# Editing a nanobody against an acyl carrier protein

Target, an acyl carrier protein from Streptomycetaceae: MTEQQLTAYLVEFIADILDLPPGEVGTDVPLEYLGVDSATALVLVTCLSEYLRREVRPVEVFDHPSVQELAEHLAGPVSEGAGAA

Starting nanobody: EVQLQASGGGFVQPGGSLRLSCAASGSTLGFLTMGWFRQAPGKEREFVSAISLLTGRTSYYADSVKGRFTISRDNSKNTVYLQMNSLRAEDTATYYCAPASLVTLGPVYDYWGQGTQVTVSS

The predicted pose of the binder on its target:
């Protein structure tokens, strides 16, 4: 999956679940500022796990809390860890 | 793994109606949008309609079918319907359902199940 595909996926999810126009989903602001609460974040993690056919954990969203940051993270190689470079 | 089964096609006279169904075997949670596409012989597959799967609030239609076709889904989110009214000869095609994007209005995976044939002829 490319970063562009993942960005579109995240925007589409947020726009639909929060009843927002896709153009109003800022990609560089924290998801909580858009109105994504912890329950919605868990739904997102479940959807992403199914979409990517791998486990996506809630900590990945917490550590990368904007559409841009999360899409970059998910498009990269699967990380075993931890907050190095 | 999810399998998509389109059904409900048939022969109908111009002005008639058909209702297509797209049933998914398995979870559709990874798919944000389900779309209907159609392909007539010798033509490229084209977008017909799409609906958001999480809420069902967002739907889109190709200009050629607006006002005549209605997309919907059941509460289980595993079945999507296309109600086709006022059918015309140009609606003759094989109809497919597939995961789609509301941003691009195109398919997001190569998840083409078997299509269902719709033939509109006097």
């Amino acid at each position: 999956m490319t970063e562009q595909q993942l960005t579109a996926y995240l925007v589409e999810f947020i726009a639909d679940i929060l009843d927002l126009p896709p153009g109003e989903v800022g990609t560089d602001v924290p998801l909580e500022y858009l109105g994504v609460d912890s329950a919605t974040a868990l739904v997102l993690v479940t959807c992403l796990s199914e979409y990517l056919r791998r486990e996506v954990r809630p900590v990945e969203v917490f550590d990368h809390p904007s559409v841009q940051e999360l899409a970059e993270h998910l498009a990269g190689p699967v990380s075993e860890g931890a907050g190095a470079a | 793994e999810v399998q998509l089964q389109a059904s409900g096609g048939g022969f109908v006279q111009p002005g008639g109606s058909l209702r297509l169904s797209c049933a998914a075997s398995g979870s559709t949670l990874g798919f944000l949008t389900m779309g209907w596409f159609r392909q007539a012989p010798g033509k490229e597959r084209e977008f017909v309609s799409a609906i958001s799967l999480l809420t069902g609030r967002t739907s889109y239609y190709a200009d050629s079918v607006k006002g005549r076709f209605t997309i919907s889904r059941d509460n289980s989110k595993n079945t999507v319907y296309l109600q086709m009214n006022s059918l015309r000869a140009e609606d003759t095609a094989t109809y497919y359902c597939a995961p789609a994007s509301l941003v691009t209005l195109g398919p997001v995976y190569d998840y083409w199940g078997q299509g269902t044939q719709v033939t509109v002829s006097s």

The starting site combines hydrophobic and aromatic target residues (Tyr9, Phe13, Ile17, Tyr51) with acidic ones (Glu12, Asp16, Glu50). All structures and binding outcomes here are computed, not measured. Numbering is sequential along each chain rather than by an antibody scheme. Each round edits the reference, the best design so far.

## Round 1: threonine 55 to valine, tyrosine 109 to glutamate

What follows from replacing two hydroxyl-bearing residues?

Prediction: Binding is expected to be much weaker. In the reference, Thr55 hydrogen-bonds to target Asp16, which valine's side chain cannot do, and Tyr109 rests against target Met1 and Tyr51. No reliable pose emerges, so the cause is uncertain.

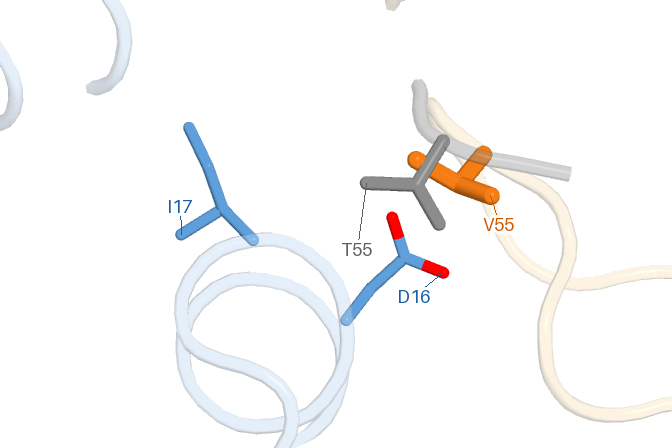
Threonine 55 to valine (old side chain gray, new orange) beside target Asp16 and Ile17 (blue). The close-ups each come from a single predicted structure, whose polar contacts are dashed; the discussion ignores those that don't recur across predictions.

## Round 2: alanine 100 to serine, tyrosine 109 to valine

How do these CDR3 edits fare?

Prediction: Computed binding is about unchanged, and the reference stays. Binder position 100 still only grazes target Glu12. Val109 loses tyrosine's contacts, but binder Phe31 now meets target Tyr51, perhaps compensating.

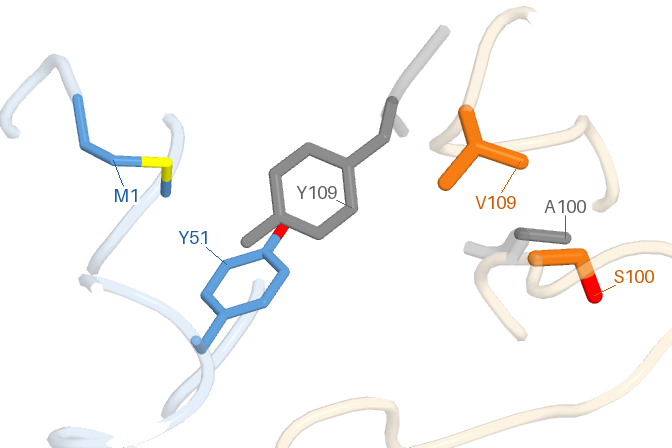
Tyrosine 109 to valine and alanine 100 to serine, with target Met1 and Tyr51.

## Round 3: serine 52 to glycine, arginine 57 to glycine

What do two glycines do in CDR2?

Prediction: The calculation strongly disfavors them. Binder Ser52 normally hydrogen-bonds to target Asp16, and Arg57 to the backbone of target Asp16 and Ile17. Removing both side chains may explain why no dependable pose is found.

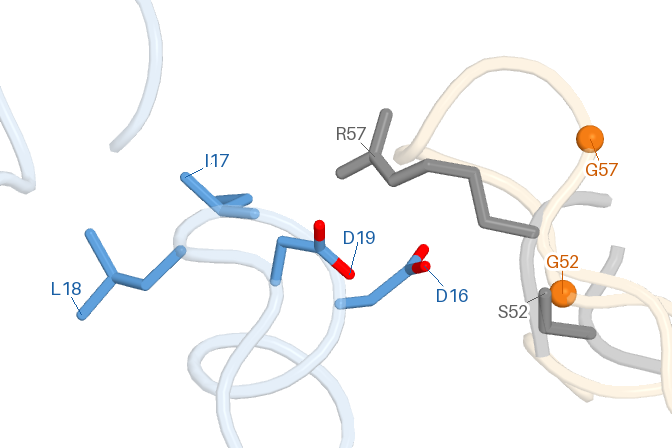
Serine 52 and arginine 57 to glycine, with target Asp16 through Asp19.

## Round 4: glycine 30 to lysine, threonine 58 to arginine

How does this acidic site receive two positive charges?

Prediction: The pair is predicted to diminish binding. Thr58 only brushes target Asp16, whereas Arg58 forms a salt bridge with target Glu12. However, the pose shifts: binder position 30 loses its backbone hydrogen bond to target Tyr9, and Leu32 leaves target Tyr9, Glu12 and Phe13.

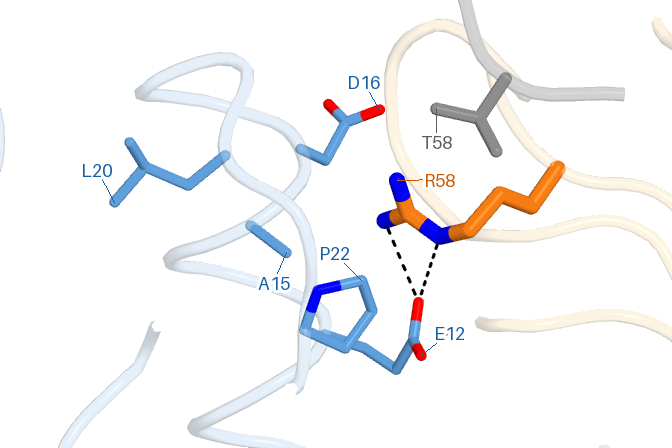
Threonine 58 to arginine, with target Glu12, Asp16 and Pro22.

## Round 5: leucine 29 to methionine, glycine 30 to lysine, serine 52 to asparagine

What comes of three longer side chains?

Prediction: A far weaker binder is expected. In the reference, these positions contact target Glu50, Tyr9 and Asp16, respectively. The variant cannot be placed confidently, leaving its contacts unknown.

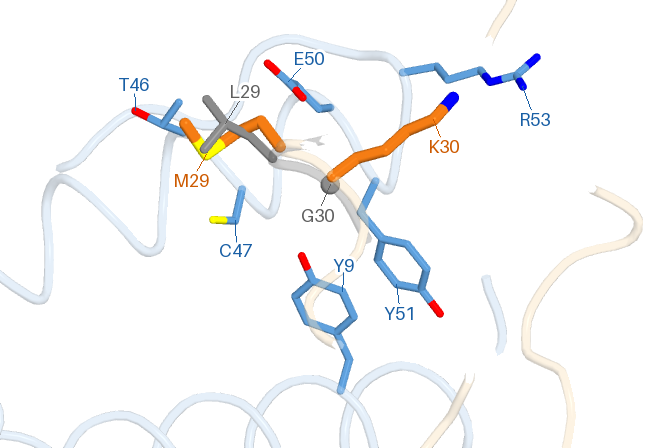
Glycine 30 to lysine and leucine 29 to methionine, with target Tyr9 and Glu50.

## Round 6: serine 101 to aspartate, leucine 102 to isoleucine

How does this pair fare beside target Glu12?

Prediction: It is disfavored by the calculation. Ile102 keeps leucine's packing against Glu12 but loses the backbone hydrogen bond. Asp101 loses serine's faint contact, possibly through charge repulsion.

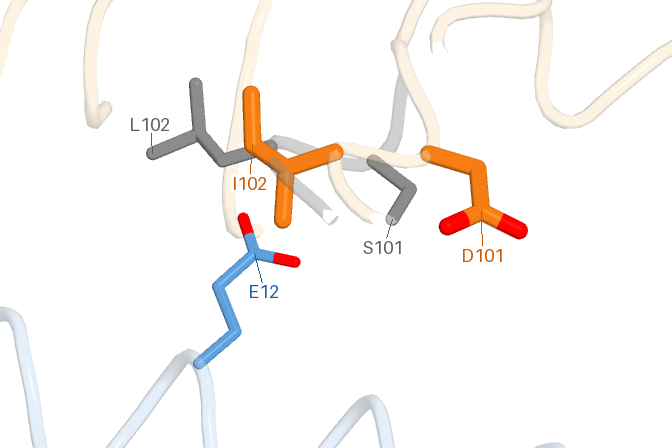
Leucine 102 to isoleucine and serine 101 to aspartate, with target Glu12.

## Round 7: leucine 32 to isoleucine, valine 103 to glycine

What if one side chain is rebranched and another removed?

Prediction: Modelled binding weakens. Like leucine, Ile32 lies against target Tyr9, Glu12 and Phe13, while Gly103 loses only a light touch on target Ala8. The contacts do not clearly explain the decline.

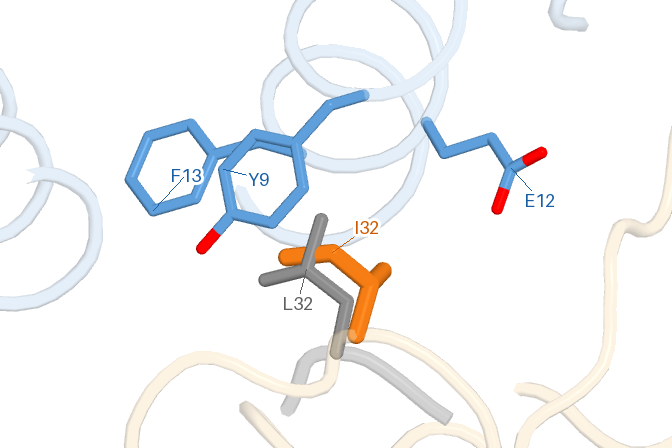
Leucine 32 to isoleucine, with target Tyr9, Glu12 and Phe13.

## Round 8: glycine 30 to asparagine, leucine 54 to valine

What if CDR1 gains bulk and CDR2 sheds some?

Prediction: This is predicted to diminish binding greatly, and no reliable pose results. Valine may be too short to reach target Phe13 and Ile17 as Leu54 does, and Asn30 may disturb the backbone bond to target Tyr9.

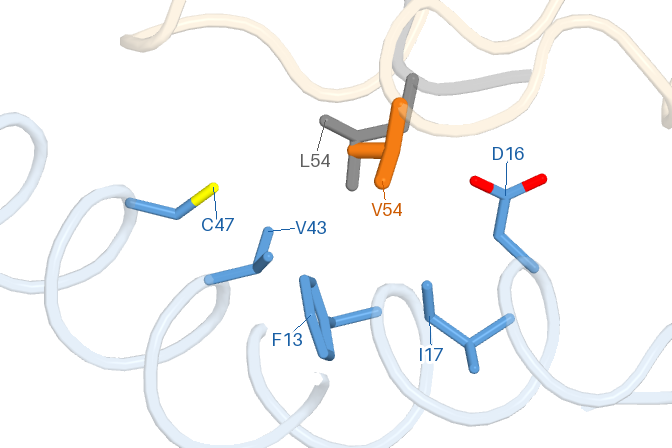
Leucine 54 to valine, with target Phe13, Ile17 and Cys47.

## Round 9: threonine 55 to asparagine, arginine 57 to histidine

How do different polar groups fare in CDR2?

Prediction: The variant is expected to be a weaker binder. Asn55 loses threonine's hydrogen bond to target Asp16 and its packing against target Ile17. His57 loses arginine's bonds to the target backbone. Reach and geometry seem to matter beyond polarity.

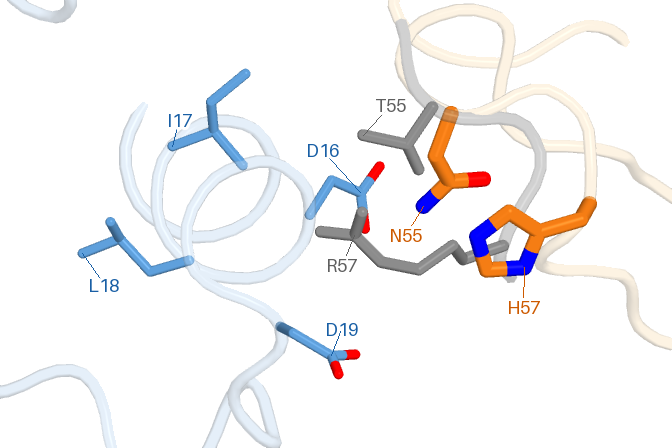
Threonine 55 to asparagine and arginine 57 to histidine, with target Asp16 through Asp19.

## Round 10: leucine 29 to proline, threonine 58 to arginine, leucine 102 to valine

What does one edit in each CDR produce?

Prediction: The trio is predicted to boost binding and becomes the reference. Unlike threonine, Arg58 reaches a target loop, forming a salt bridge with Asp19 and a hydrogen bond to the Leu20 backbone. Val102 preserves leucine's contacts with target Glu12.

Pro29 touches target Glu50 more lightly than leucine, but binder Gly30 gains a backbone bond there and Phe31 settles against target Tyr51. Proline may help shape CDR1, though no edit is isolated. Arg58 also appears in round 4, suggesting that its value depends on the pose.

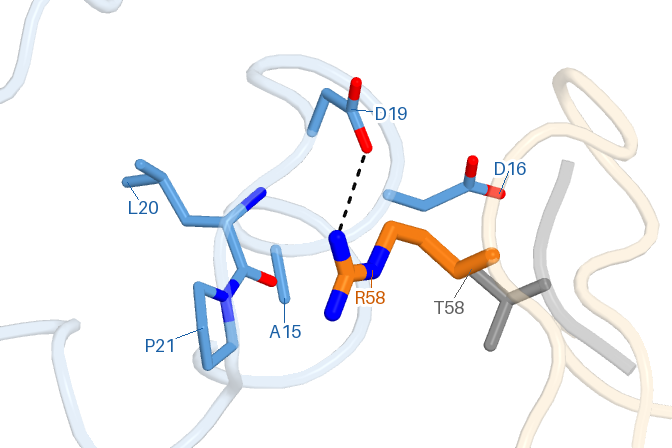
Threonine 58 to arginine, with target Asp19 and Leu20.

## Round 11: threonine 33 to alanine, valine 108 to glutamate

What happens when a hydroxyl goes and an acid arrives?

Prediction: The calculation favors the pair, and both edits carry forward. Where valine only skims target Tyr51, Glu108 packs against it and hydrogen-bonds to it. Binder Glu1 also gains a salt bridge with target Arg53. These gains apparently outweigh costs at target Glu12, which loses hydrogen bonds from binder positions 33 and 101 and sits near Glu108's like charge.

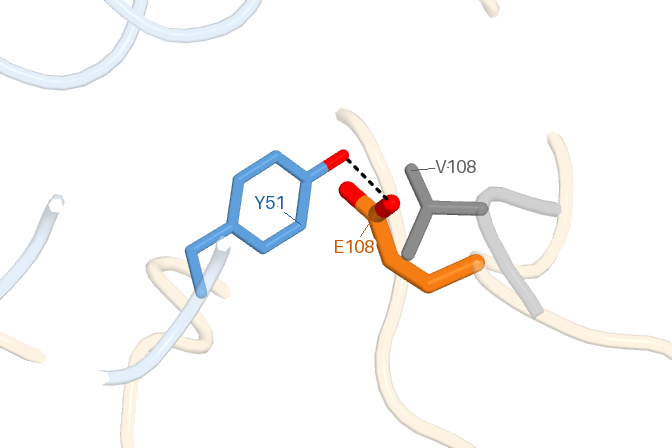
Valine 108 to glutamate, with target Tyr51.

## Round 12: proline 29 to histidine, glycine 30 to tyrosine

How does CDR1 respond to two aromatic rings?

Prediction: Computed binding drops sharply. His29 keeps proline's contact with target Glu50. Tyr30 leans on target Glu50 and Tyr51 but loses glycine's backbone bond to Glu50. The binder's Glu1 salt bridge and Glu108 packing also disappear, perhaps through crowding.

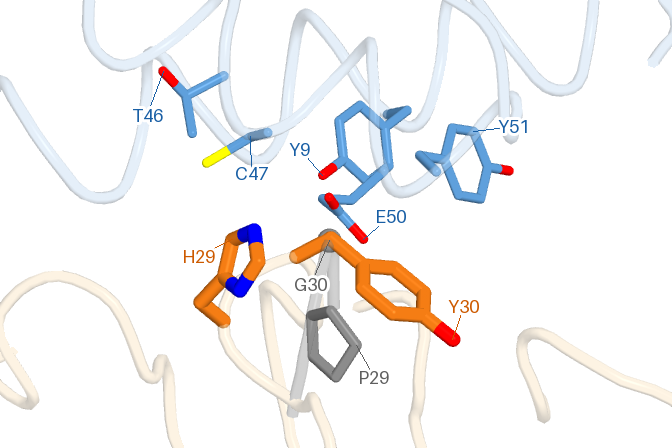
Glycine 30 to tyrosine and proline 29 to histidine, with target Glu50 and Tyr51.

## Round 13: glycine 30 to tyrosine, arginine 57 to leucine

What does Tyr30 do alongside a CDR2 edit?

Prediction: This pair is strongly disfavored by the calculation. The three losses of round 12 recur with Pro29 intact, implicating Tyr30. Leu57 still contacts target Asp19 but cannot make arginine's hydrogen bond to the target Ile17 backbone.

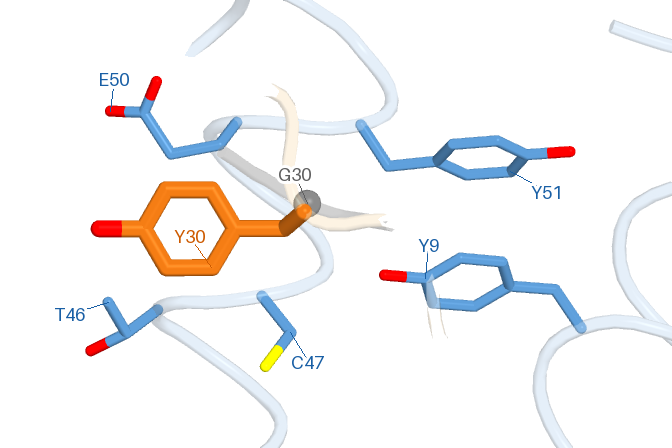
Glycine 30 to tyrosine, with target Tyr9 and Glu50.

## Round 14: alanine 33 to serine, valine 102 to isoleucine

What do slightly larger residues do near target Glu12?

Prediction: Expected binding is about level, so neither edit is kept. Ser33 restores a hydrogen bond to Glu12 and Ile102 matches valine's contacts, but binder Glu1 loses its salt bridge. Since Ile102 keeps the backbone bond here, isoleucine alone may not explain round 6.

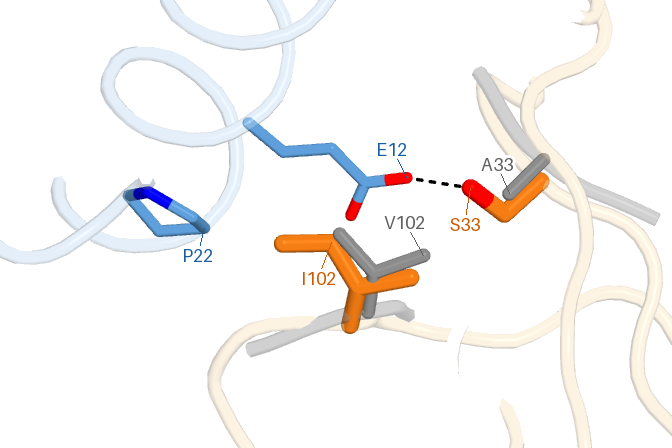
Valine 102 to isoleucine and alanine 33 to serine, with target Glu12 and Pro22.

## Round 15: phenylalanine 31 to tyrosine, glycine 106 to glutamate

What follows from adding a hydroxyl and an acid?

Prediction: The design is expected to be a stronger binder and becomes the reference. Tyr31 rests on target Tyr51 as phenylalanine does, and binder position 106 still makes no lasting target contact. The contacts leave this gain unexplained.

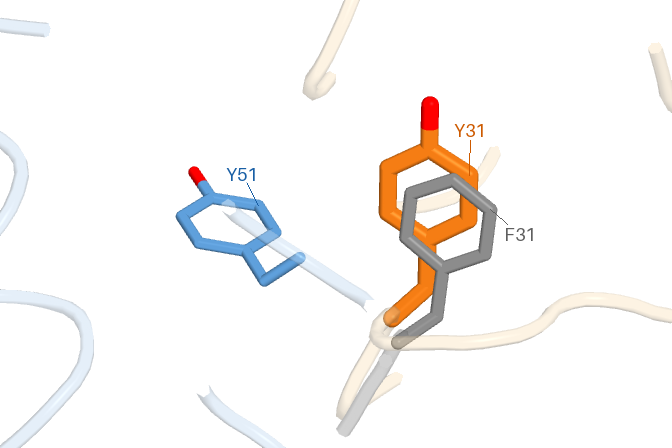
Phenylalanine 31 to tyrosine, with target Tyr51.

## Round 16: arginine 58 to tyrosine, valine 103 to histidine

How do rings fare at these CDR2 and CDR3 positions?

Prediction: They are predicted to diminish binding greatly. Tyr58 keeps the bond to the target Leu20 backbone but forfeits the salt bridge with target Asp19. His103 retains valine's contact with target Ala8 but not target Val11. Binder Leu54, Thr55 and Arg57 all lose their hold on target Ile17.

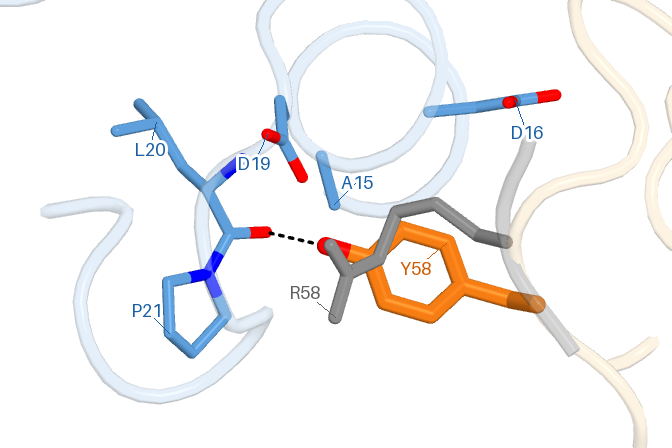
Arginine 58 to tyrosine, with target Asp16, Asp19 and Leu20.

## What the target wants

The best design combines the edits of rounds 10, 11 and 15 and is predicted to bind far better than the start: EVQLQASGGGFVQPGGSLRLSCAASGSTPGYLAMGWFRQAPGKEREFVSAISLLTGRRSYYADSVKGRFTISRDNSKNTVYLQMNSLRAEDTATYYCAPASVVTLEPEYDYWGQGTQVTVSS

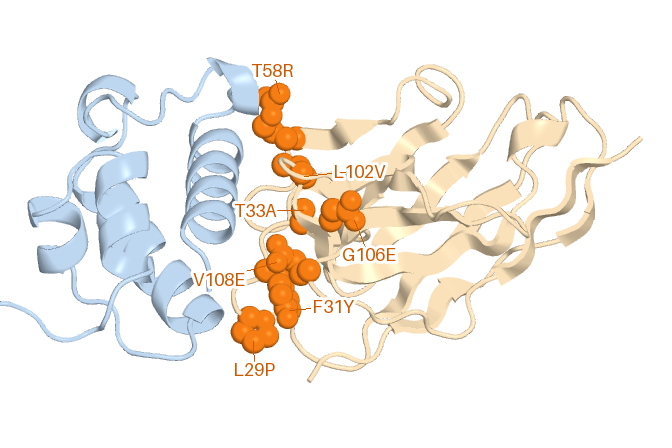
The final complex, with the target pale blue, the binder pale orange and changed side chains as orange spheres.

In CDR1, the predictions favor Pro29 followed by Gly30, whose backbone bonds to target Tyr9 and Glu50. An aromatic residue at 31 meets target Tyr51, and Leu32 covers target Tyr9 and Phe13.

In CDR2, they favor the small hydroxyl side chains of Ser52 and Thr55 at target Asp16, with hydrophobic Leu54 against target Phe13 and Ile17. Long arginines at 57 and 58 reach the target backbone, and Arg58 pairs with target Asp19.

In CDR3, they favor aliphatic residues at 102, against target Glu12, and at 103, against target Ala8 and Val11, plus Glu108 bonding to target Tyr51.

The calculation disfavors every design that replaces binder Gly30, Ser52, Leu54, Thr55 or Arg57. Because edits always come in groups, these preferences for single positions remain inferences.